The binder covered a mostly helical surface of FlgN from Heyndrickxia, where hydrophobic side chains from two distant stretches of sequence lay among polar and charged ones. All structures and binding outcomes here were computed, and none was measured.

Target sequence: MSAEKLIACLEKLEKLHNSLFKLACEKTEVIKNQDMERLQKMVNEEQAHIRAISALEKEREKCARAFTGSDHPVTVTECIAAASGEERTQLEALRKRLINAVDKLKRQNDLNQMLIYQALQFVNLTLDLIYPKTQPATYAPPSRQPVQAGGKPRFDSKV

Starting 64-residue minibinder: MSESEKAIERAIKIMALAALAKARDPEFDEIFEETFRRAEEYASPSSRRRLRKVRKIWDKIKRR

The two are predicted to dock like this:
């Protein structure tokens, strides 16, 4: 059985993951610069990549079953075990490259998510400075803050 | 623009960023909801309308 179709599918998956990684790296800068126009366009580009990856994953499963002659799902590792010669070498190299591409993309996506989370935390901190959570002026219970009078509005919220 | 209105505008922008980046998981839900509640409480009428538009985008994203 030839692995030709499986190899071609894995190569396309690698290219799409590398392309998503480049988008994820650009997204880091877009988040830092708060470029909402570029981010909106990137959402569409990412969705197109995800759809293509999903279709290729279905094709990969079909190609892997055909290569091994199996009637159940087959992993790339199982395909490597069934392969020999140059095809086995190519599949091993592709598996390594694809794992690395997926890992790099995941790490970049995790960074981007952390940056957005930190931005939300900073916004909440800013709101706490402007609109402290405190009792009405009749009394101000102690807060965990060491020296503040506790409970005084810092800014007029109605301005 | 007052410091309080600047803070509300920044909150709207960052919440919109979270929505566009589809940052829906349990820990983001908590901080997004807190940020929204506080911003809405103190927002001007125009800022409140923008907050509600951001909320609509956020609500359409599937939770993870």
């Amino acid at each position: 059985m030839s692995a030709e179709k499986l190899i071609a599918c894995l190569e396309k998956l690698e290219k799409l993951h590398n392309s998503l990684f480049k988008l994820a790296c650009e997204k880091t800068e877009v988040i830092k610069n708060q470029d909402m126009e570029r981010l909106q366009k990137m959402v569409n580009e990412e969705q197109a990549h995800i759809r293509a990856i999903s279709a290729l994953e279905k094709e990969r499963e079909k190609c892997a079953r055909a290569f091994t002659g199996s009637d159940h799902p087959v992993t790339v590792t199982e395909c490597i075990a069934a392969a020999s010669g140059e095809e086995r070498t190519q599949l091993e190299a592709l598996r390594k490259r694809l794992i690395n591409a997926v890992d790099k993309l995941k790490r970049q996506n995790d960074l981007n998510q952390m940056l957005i989370y930190q931005a939300l935390q900073f916004v909440n901190l800013t709101l706490d400075l402007i609109y402290p959570k405190t009792q009405p002026a009749t009394y101000a219970p102690p807060s965990r803050q060491p020296v503040q009078a506790g409970g005084k509005p810092r800014f007029d919220s109605k301005v | 623009m007052s410091e309080s209105e600047k803070a509300i505008e920044r909150a709207i922008k960052i919440m919109a960023l979270a929505a566009l980046a589809k940052a829906r998981d349990p820990e983001f839900d908590e901080i997004f909801e807190e940020t929204f509640r506080r911003a809405e409480e103190y927002a001007s009428p125009s800022s409140r309308r923008r907050l509600r538009k951001v909320r609509k985008i956020w609500d359409k994203i599937k939770r993870r």

The binder's first helix lay across the target's Met36, Leu39 and Val123, and its second ran from the target's Tyr117 to Tyr131. Each variant was made from the baseline, the best design up to that point. Edits always refer to binder residues.

## Variant 1

For p.Ser4Glu, p.Leu17Phe and p.Ala18Trp, the model expected binding to fall sharply. Phe17 added the target's Val30 and Gln34 to its neighbours, and Trp18 reached the target's Ile116, Tyr117 and Leu120. The binder's Phe28 lost Ile116 and Leu120, suggesting that the new bulk displaced existing packing.

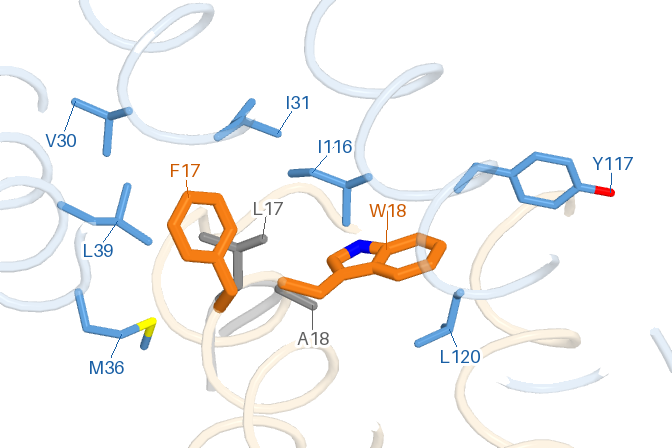
The edits p.Leu17Phe and p.Ala18Trp near target Ile31, Ile116 and Leu120, with old side chains gray, new ones orange and target residues blue. Only one of the repeated predictions is pictured each time, with dashes for its possible hydrogen bonds; the description keeps to bonds found in a majority of the models.

## Variant 2

Predicted affinity following p.Ser4Trp, p.Ala16Ile and p.Thr35Lys turned out far lower. The complex could not be placed reliably. Thr35 had touched the target's Leu120 and hydrogen-bonded to its Asn124, a spot that may suit a long, charged lysine poorly, though any of the edits could have been responsible.

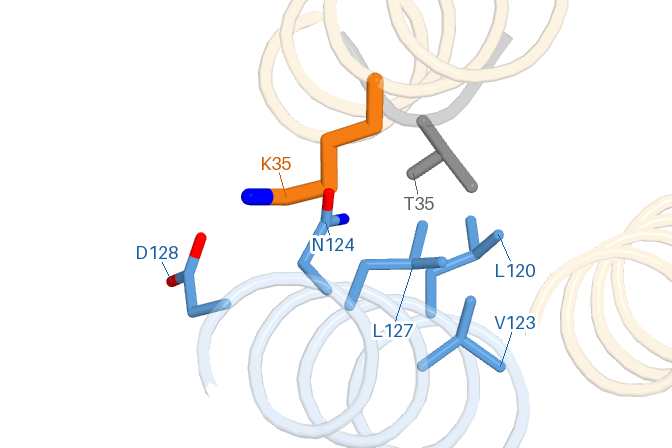
The edit p.Thr35Lys, laid onto the earlier pose, near target Leu120 and Asn124.

## Variant 3

When p.Leu17Val and p.Glu34Arg were introduced, predicted binding improved. The smaller Val17 kept the target's Ile31, Met36, Leu39 and Ile116. Glu34 had paired with the target's Lys133, whereas Arg34 formed a salt bridge to its Asp128 and a hydrogen bond to its Asn124. Either a snugger fit or the new pairing could have helped. This became the baseline.

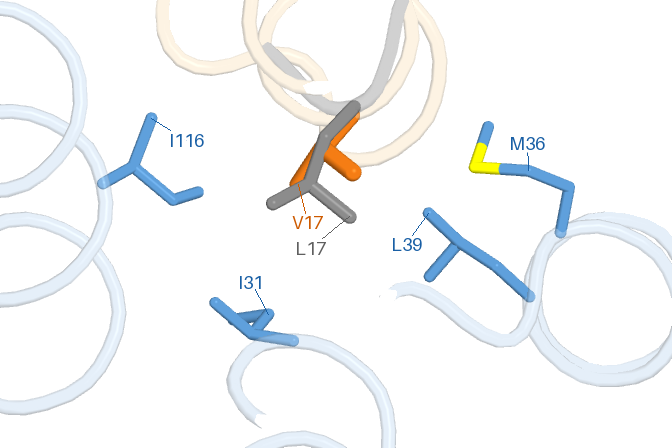
The edit p.Leu17Val among target Ile31, Met36, Leu39 and Ile116.

## Variant 4

For p.Ala7Val, p.Leu20Glu and p.Ala39Val, the model expected binding to fall. Val7 reached the target's Thr126 and Ile130, and Glu20 hydrogen-bonded to its Gln40, while Val39 stayed marginal. Elsewhere the binder let go of the target's Gln113 and loosened at Tyr117 and Tyr131, which may have outweighed the gains.

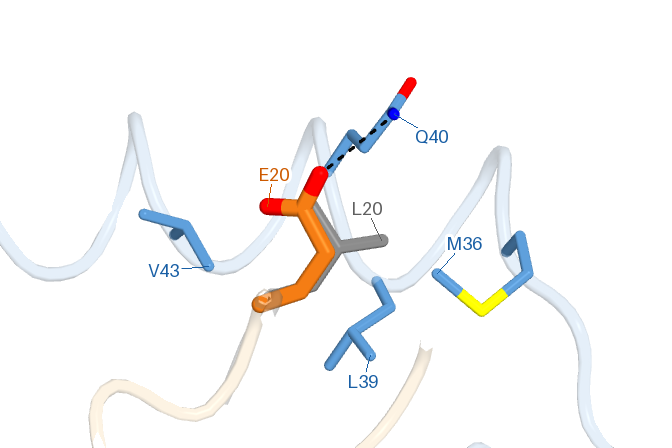
The edit p.Leu20Glu near target Met36, Leu39 and Gln40, with the old binder laid onto the new pose.

## Variant 5

Computed affinity following p.Ala11Leu and p.Arg38Glu turned out much lower, and no dependable pose emerged. Ala11 had only grazed the target, but Arg38 had formed a salt bridge with the target's Asp128. A glutamate there would face a like charge, a plausible cause of the drop.

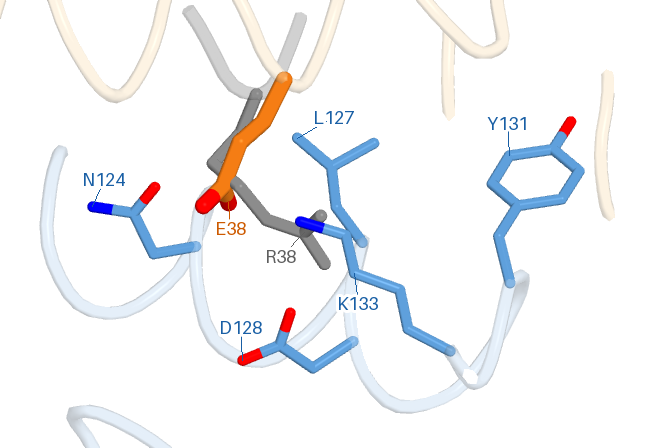
The edit p.Arg38Glu near target Asn124, Asp128 and Lys133.

## Variant 6

When p.Ala18Phe and p.Ala21Phe were introduced, modelled binding declined steeply. Both rings reached the target's Ile116, which the alanines had only brushed. The binder's Phe28 lost that residue, and its Val17 lost the target's Ile31. As in variant 1, added bulk seemed to compete with established contacts.

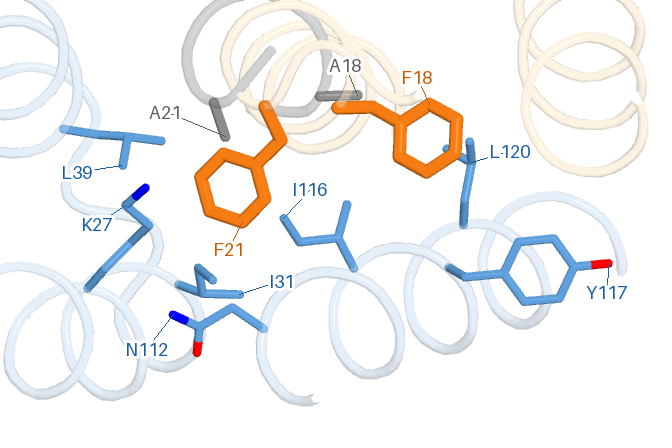
The edits p.Ala18Phe and p.Ala21Phe near target Ile31, Ile116 and Leu120.

## Variant 7

For p.Ser4Lys, p.Ala11Leu and p.Tyr42His, the model expected binding to rise. Leu11 settled against the target's Phe122, Val123, Thr126 and Leu127, apparently filling a largely hydrophobic space that alanine had left open. Lys4 added the target's Ile130, and His42 stayed on its Tyr131. No single edit could be credited, but Leu11 was evidently acceptable, which pointed to p.Arg38Glu as the problem in variant 5. This became the baseline.

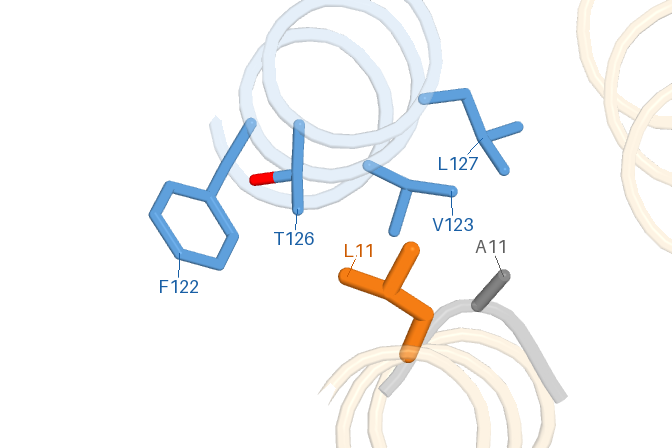
The edit p.Ala11Leu against target Phe122, Val123, Thr126 and Leu127.

## Variant 8

Predicted affinity following p.Lys4Arg, p.Glu27Pro and p.Glu41Gln turned out far lower. Arg4 kept lysine's partners, and the other two positions hardly met the target. The binder's Leu11, however, lost the target's Phe122 and Thr126. Proline may have disturbed the second helix, but the edited residues' contacts did not explain the result.

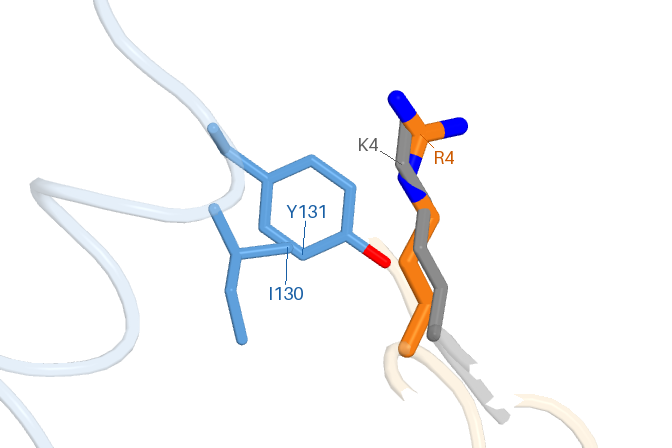
The edit p.Lys4Arg beside target Ile130 and Tyr131.

## Variant 9

When p.Ala39Lys and p.Arg64Tyr were introduced, predicted binding declined sharply, leaving the pose uncertain. Arg64 had hydrogen-bonded to the target's Asn44 and rested on its Gln47, polar contacts that a rigid ring might not reproduce. Lys39 also put a charge where alanine had skimmed the target's hydrophobic Leu127.

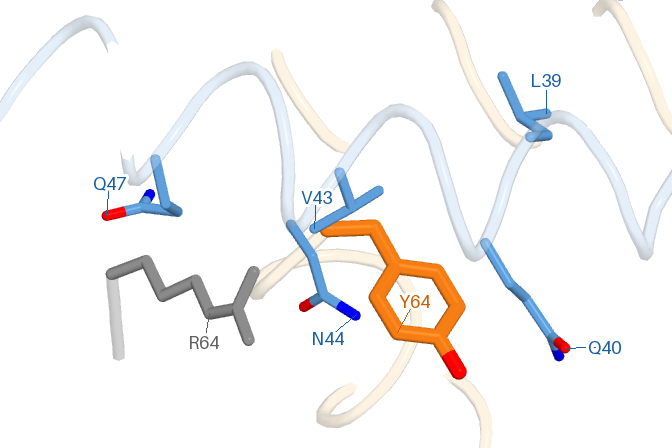
The edit p.Arg64Tyr, laid onto the earlier pose, near target Asn44 and Gln47.

## Variant 10

For p.Ala21Gln and p.Arg38Tyr, the model expected binding to fall steeply. Gln21 hydrogen-bonded to the target's Lys27 but left its Ile31. Tyr38 gave up arginine's bonds to the target's Asn124 and Asp128 and lay against Leu127, Ile130 and Tyr131. The binder shifted, so the new contacts probably came at the expense of the original fit.

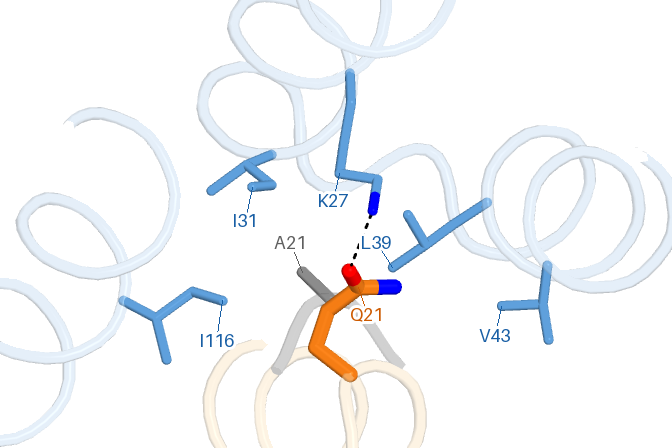
The edit p.Ala21Gln near target Lys27, Leu39 and Ile116.

## Variant 11

Computed affinity following p.Ile14Thr and p.His42Ser turned out about unchanged, and the baseline stayed. Thr14 kept the target's Ala119 and Val123 and traded Phe122 for a hydrogen bond to Gln34. Ser42 still touched the target's Tyr131 and added a backbone hydrogen bond. Polar gains may have offset the lost packing.

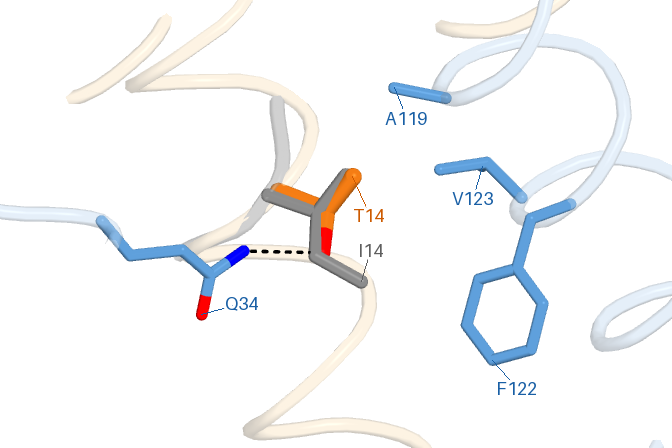
The edit p.Ile14Thr near target Gln34, Ala119, Phe122 and Val123.

## Variant 12

When p.Val17Leu and p.His42Trp were introduced, modelled binding declined greatly, with no trustworthy placement. Both edits enlarged contact residues, one by the target's Ile31 and Leu39, the other by its Tyr131. The starting design had docked with Leu17, so leucine alone was not an obvious explanation.

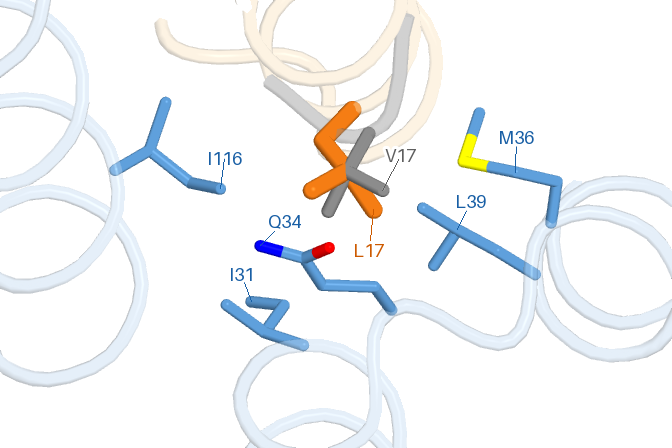
The edit p.Val17Leu near target Ile31, Met36 and Leu39.

## Variant 13

For p.Ala21Gln, p.Ala23Val and p.Glu41Gln, the model expected binding to fall sharply. Gln21 exchanged the target's Ile31 and Leu39 for Lys27 and Ile116, while Gln41 made no lasting contact. In the binder's loop, both position 23 and Asp25 lost their hydrogen bonds to the target's Gln113, suggesting that the loop had been dislodged.

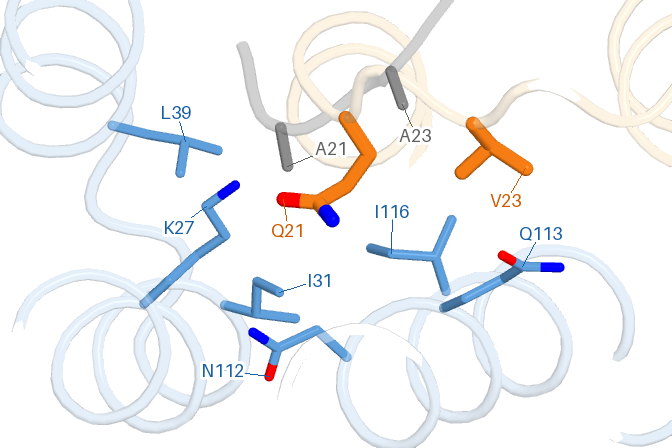
The edits p.Ala21Gln and p.Ala23Val near target Lys27, Gln113 and Ile116.

## Variant 14

Predicted affinity following p.Val17Asn, p.Ala21Leu and p.Asp25Gln turned out much lower. Asn17 bonded to the backbone of the target's Ile31 but shed most of valine's packing, and Leu21 extended to the target's Lys27 and Ile116. Gln25 lost aspartate's hydrogen bonds to the target's Gln113 and Tyr117. Both hydrophobic and polar anchoring appeared to suffer.

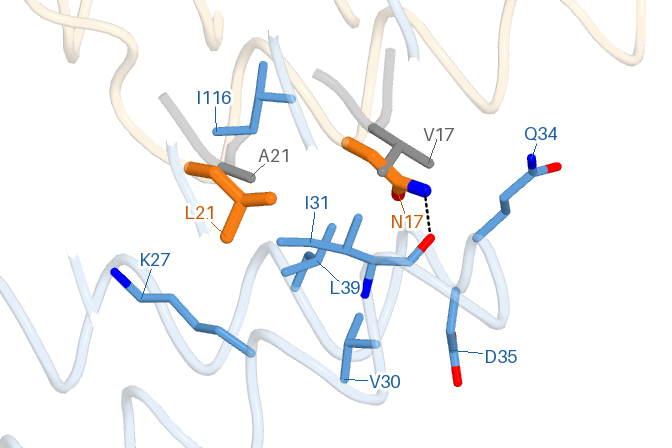
The edits p.Val17Asn and p.Ala21Leu near target Lys27, Ile31 and Leu39.

## Variant 15

When p.Ala7His, p.Lys13His and p.Arg64Trp were introduced, predicted binding declined steeply. No pose was reliable enough to interpret. Rings had replaced a small residue near the target's Ile130 and flexible, charged ones at its Gln34 and Asn44, and their effects could not be separated.

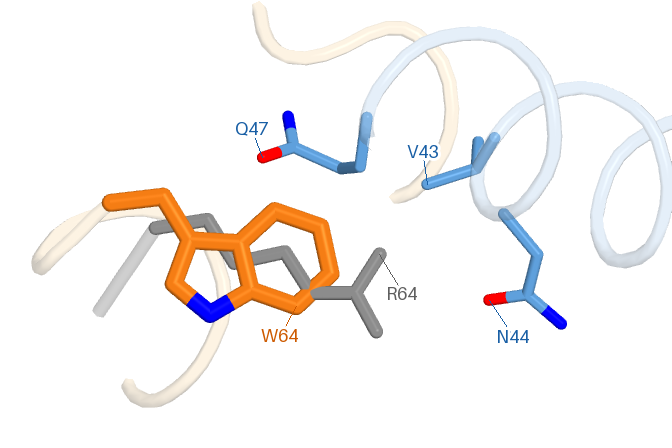
The edit p.Arg64Trp near target Val43, Asn44 and Gln47.

## Variant 16

For p.Lys13Leu and p.His42Val, the model expected binding to fall a long way. Leu13 added the target's Met36 and Leu39 to lysine's contact with Gln34, and Val42 remained on the target's Tyr131. The binder's Asp25 lost its hydrogen bond to the target's Gln113, but the contacts hardly accounted for so large a drop.

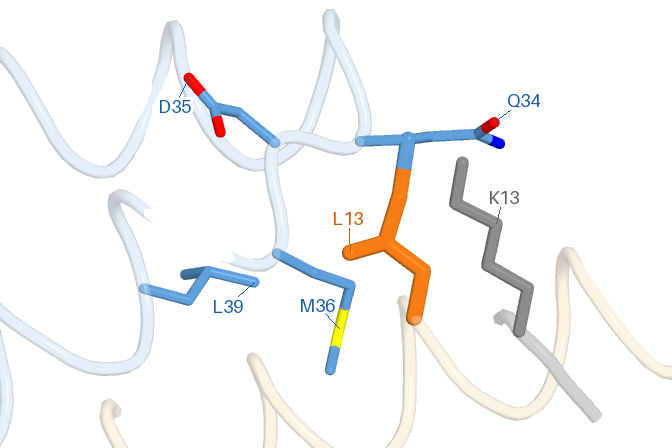
The edit p.Lys13Leu near target Gln34, Met36 and Leu39.

## Variant 17

Computed affinity following p.Ala18Val and p.Ala21Gln turned out far lower. Val18 met the target's Leu120, and Gln21 again bonded to its Lys27. Further along the helix, the binder's Leu11 lost the target's Phe122 and Thr126, and Ile8 lost its Tyr131. Even modest growth at these alanines may have tilted the helix.

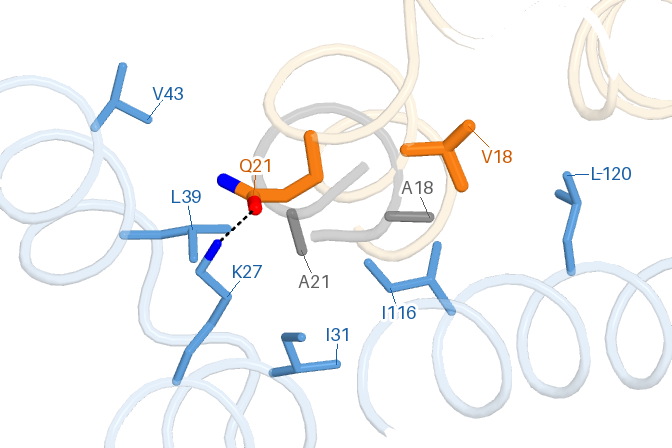
The edits p.Ala18Val and p.Ala21Gln near target Lys27, Ile116 and Leu120.

## Variant 18

When p.Leu20Glu, p.Glu27Leu and p.Arg38His were introduced, modelled binding held about steady, and the baseline stayed. Glu20 kept leucine's partners and added the target's Val43, while Leu27 remained peripheral. His38 hydrogen-bonded to the target's Asn124 and Asp128 and still touched Leu127, suggesting that hydrogen bonds could stand in for the salt bridge.

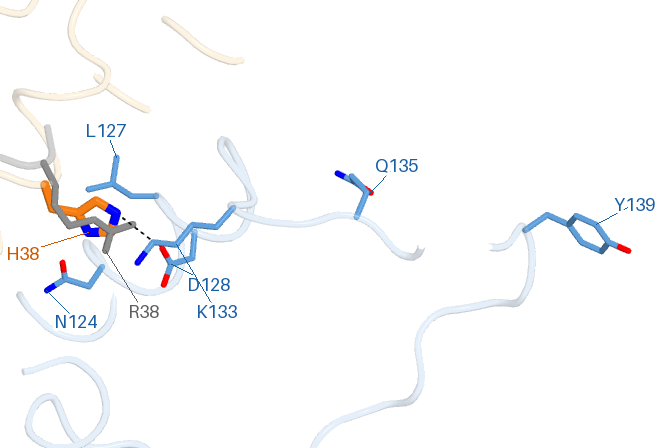
The edit p.Arg38His near target Asn124, Leu127 and Asp128.

## Variant 19

For p.Leu20Tyr, p.Arg38Pro and p.Ala39Glu, the model expected binding to fall sharply, and it found no convincing pose. Proline could not supply arginine's bonds to the target's Asn124 and Asp128, and probably strained the helix. Tyr20 added bulk by the target's Met36, and Glu39 added charge near its Leu127.

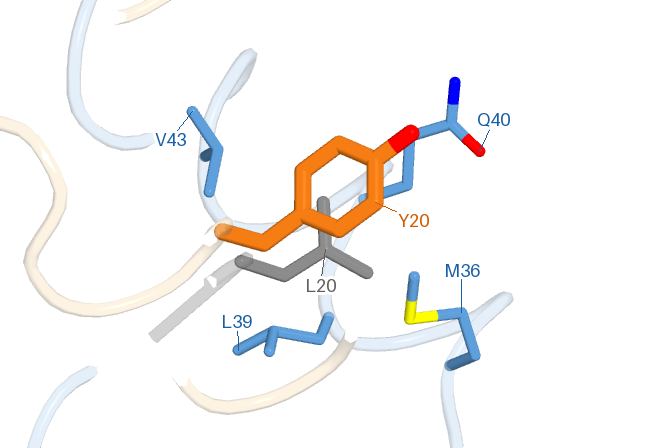
The edit p.Leu20Tyr near target Met36, Leu39 and Gln40.

## What the predictions favored

Variant 7 was the best design, with a confidently modelled interface and far better predicted binding than the start. It carried p.Ser4Lys, p.Ala11Leu, p.Leu17Val, p.Glu34Arg and p.Tyr42His, although Arg34 no longer made a steady target contact.

Final sequence: MSEKEKAIERLIKIMAVAALAKARDPEFDEIFERTFRRAEEHASPSSRRRLRKVRKIWDKIKRR

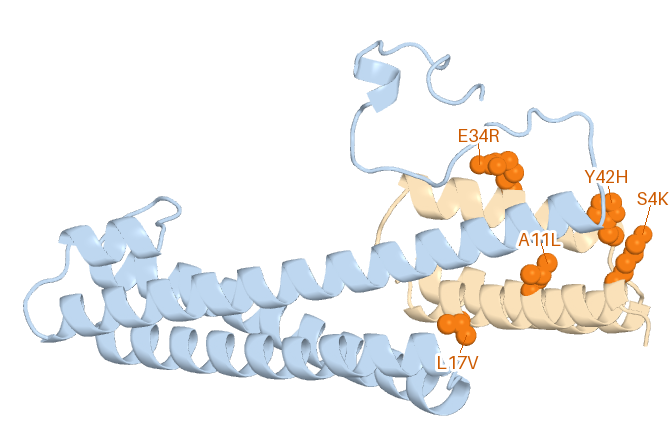
The final complex, with the target pale blue, the binder pale orange and side chains that differ from the start as orange spheres.

The predictions favored moderately sized hydrophobic residues on the binder's first helix: Leu11 against the target's Phe122, Val123 and Leu127, and Val17 against its Ile31, Met36 and Leu39. On the second helix, Phe28, Ile31 and Phe32 covered the target's Leu120. Polar anchors completed the interface, with binder Asp25 at target Gln113 and Tyr117, Thr35 at target Asn124, and Arg64 at target Asn44. Binder position 38 appeared to need a donor able to bond with both Asn124 and Asp128 of the target, as arginine and histidine did.

There was some latitude for binder Thr14, Ser42 and, less consistently, Glu20. Every variant that enlarged binder Ala18, Ala21 or Ala39, replaced Lys13 or Arg64, or introduced proline had weaker predicted binding. Because edits came in groups, these were patterns and not isolated effects, but they argued against adding bulk for new contacts at the cost of existing ones.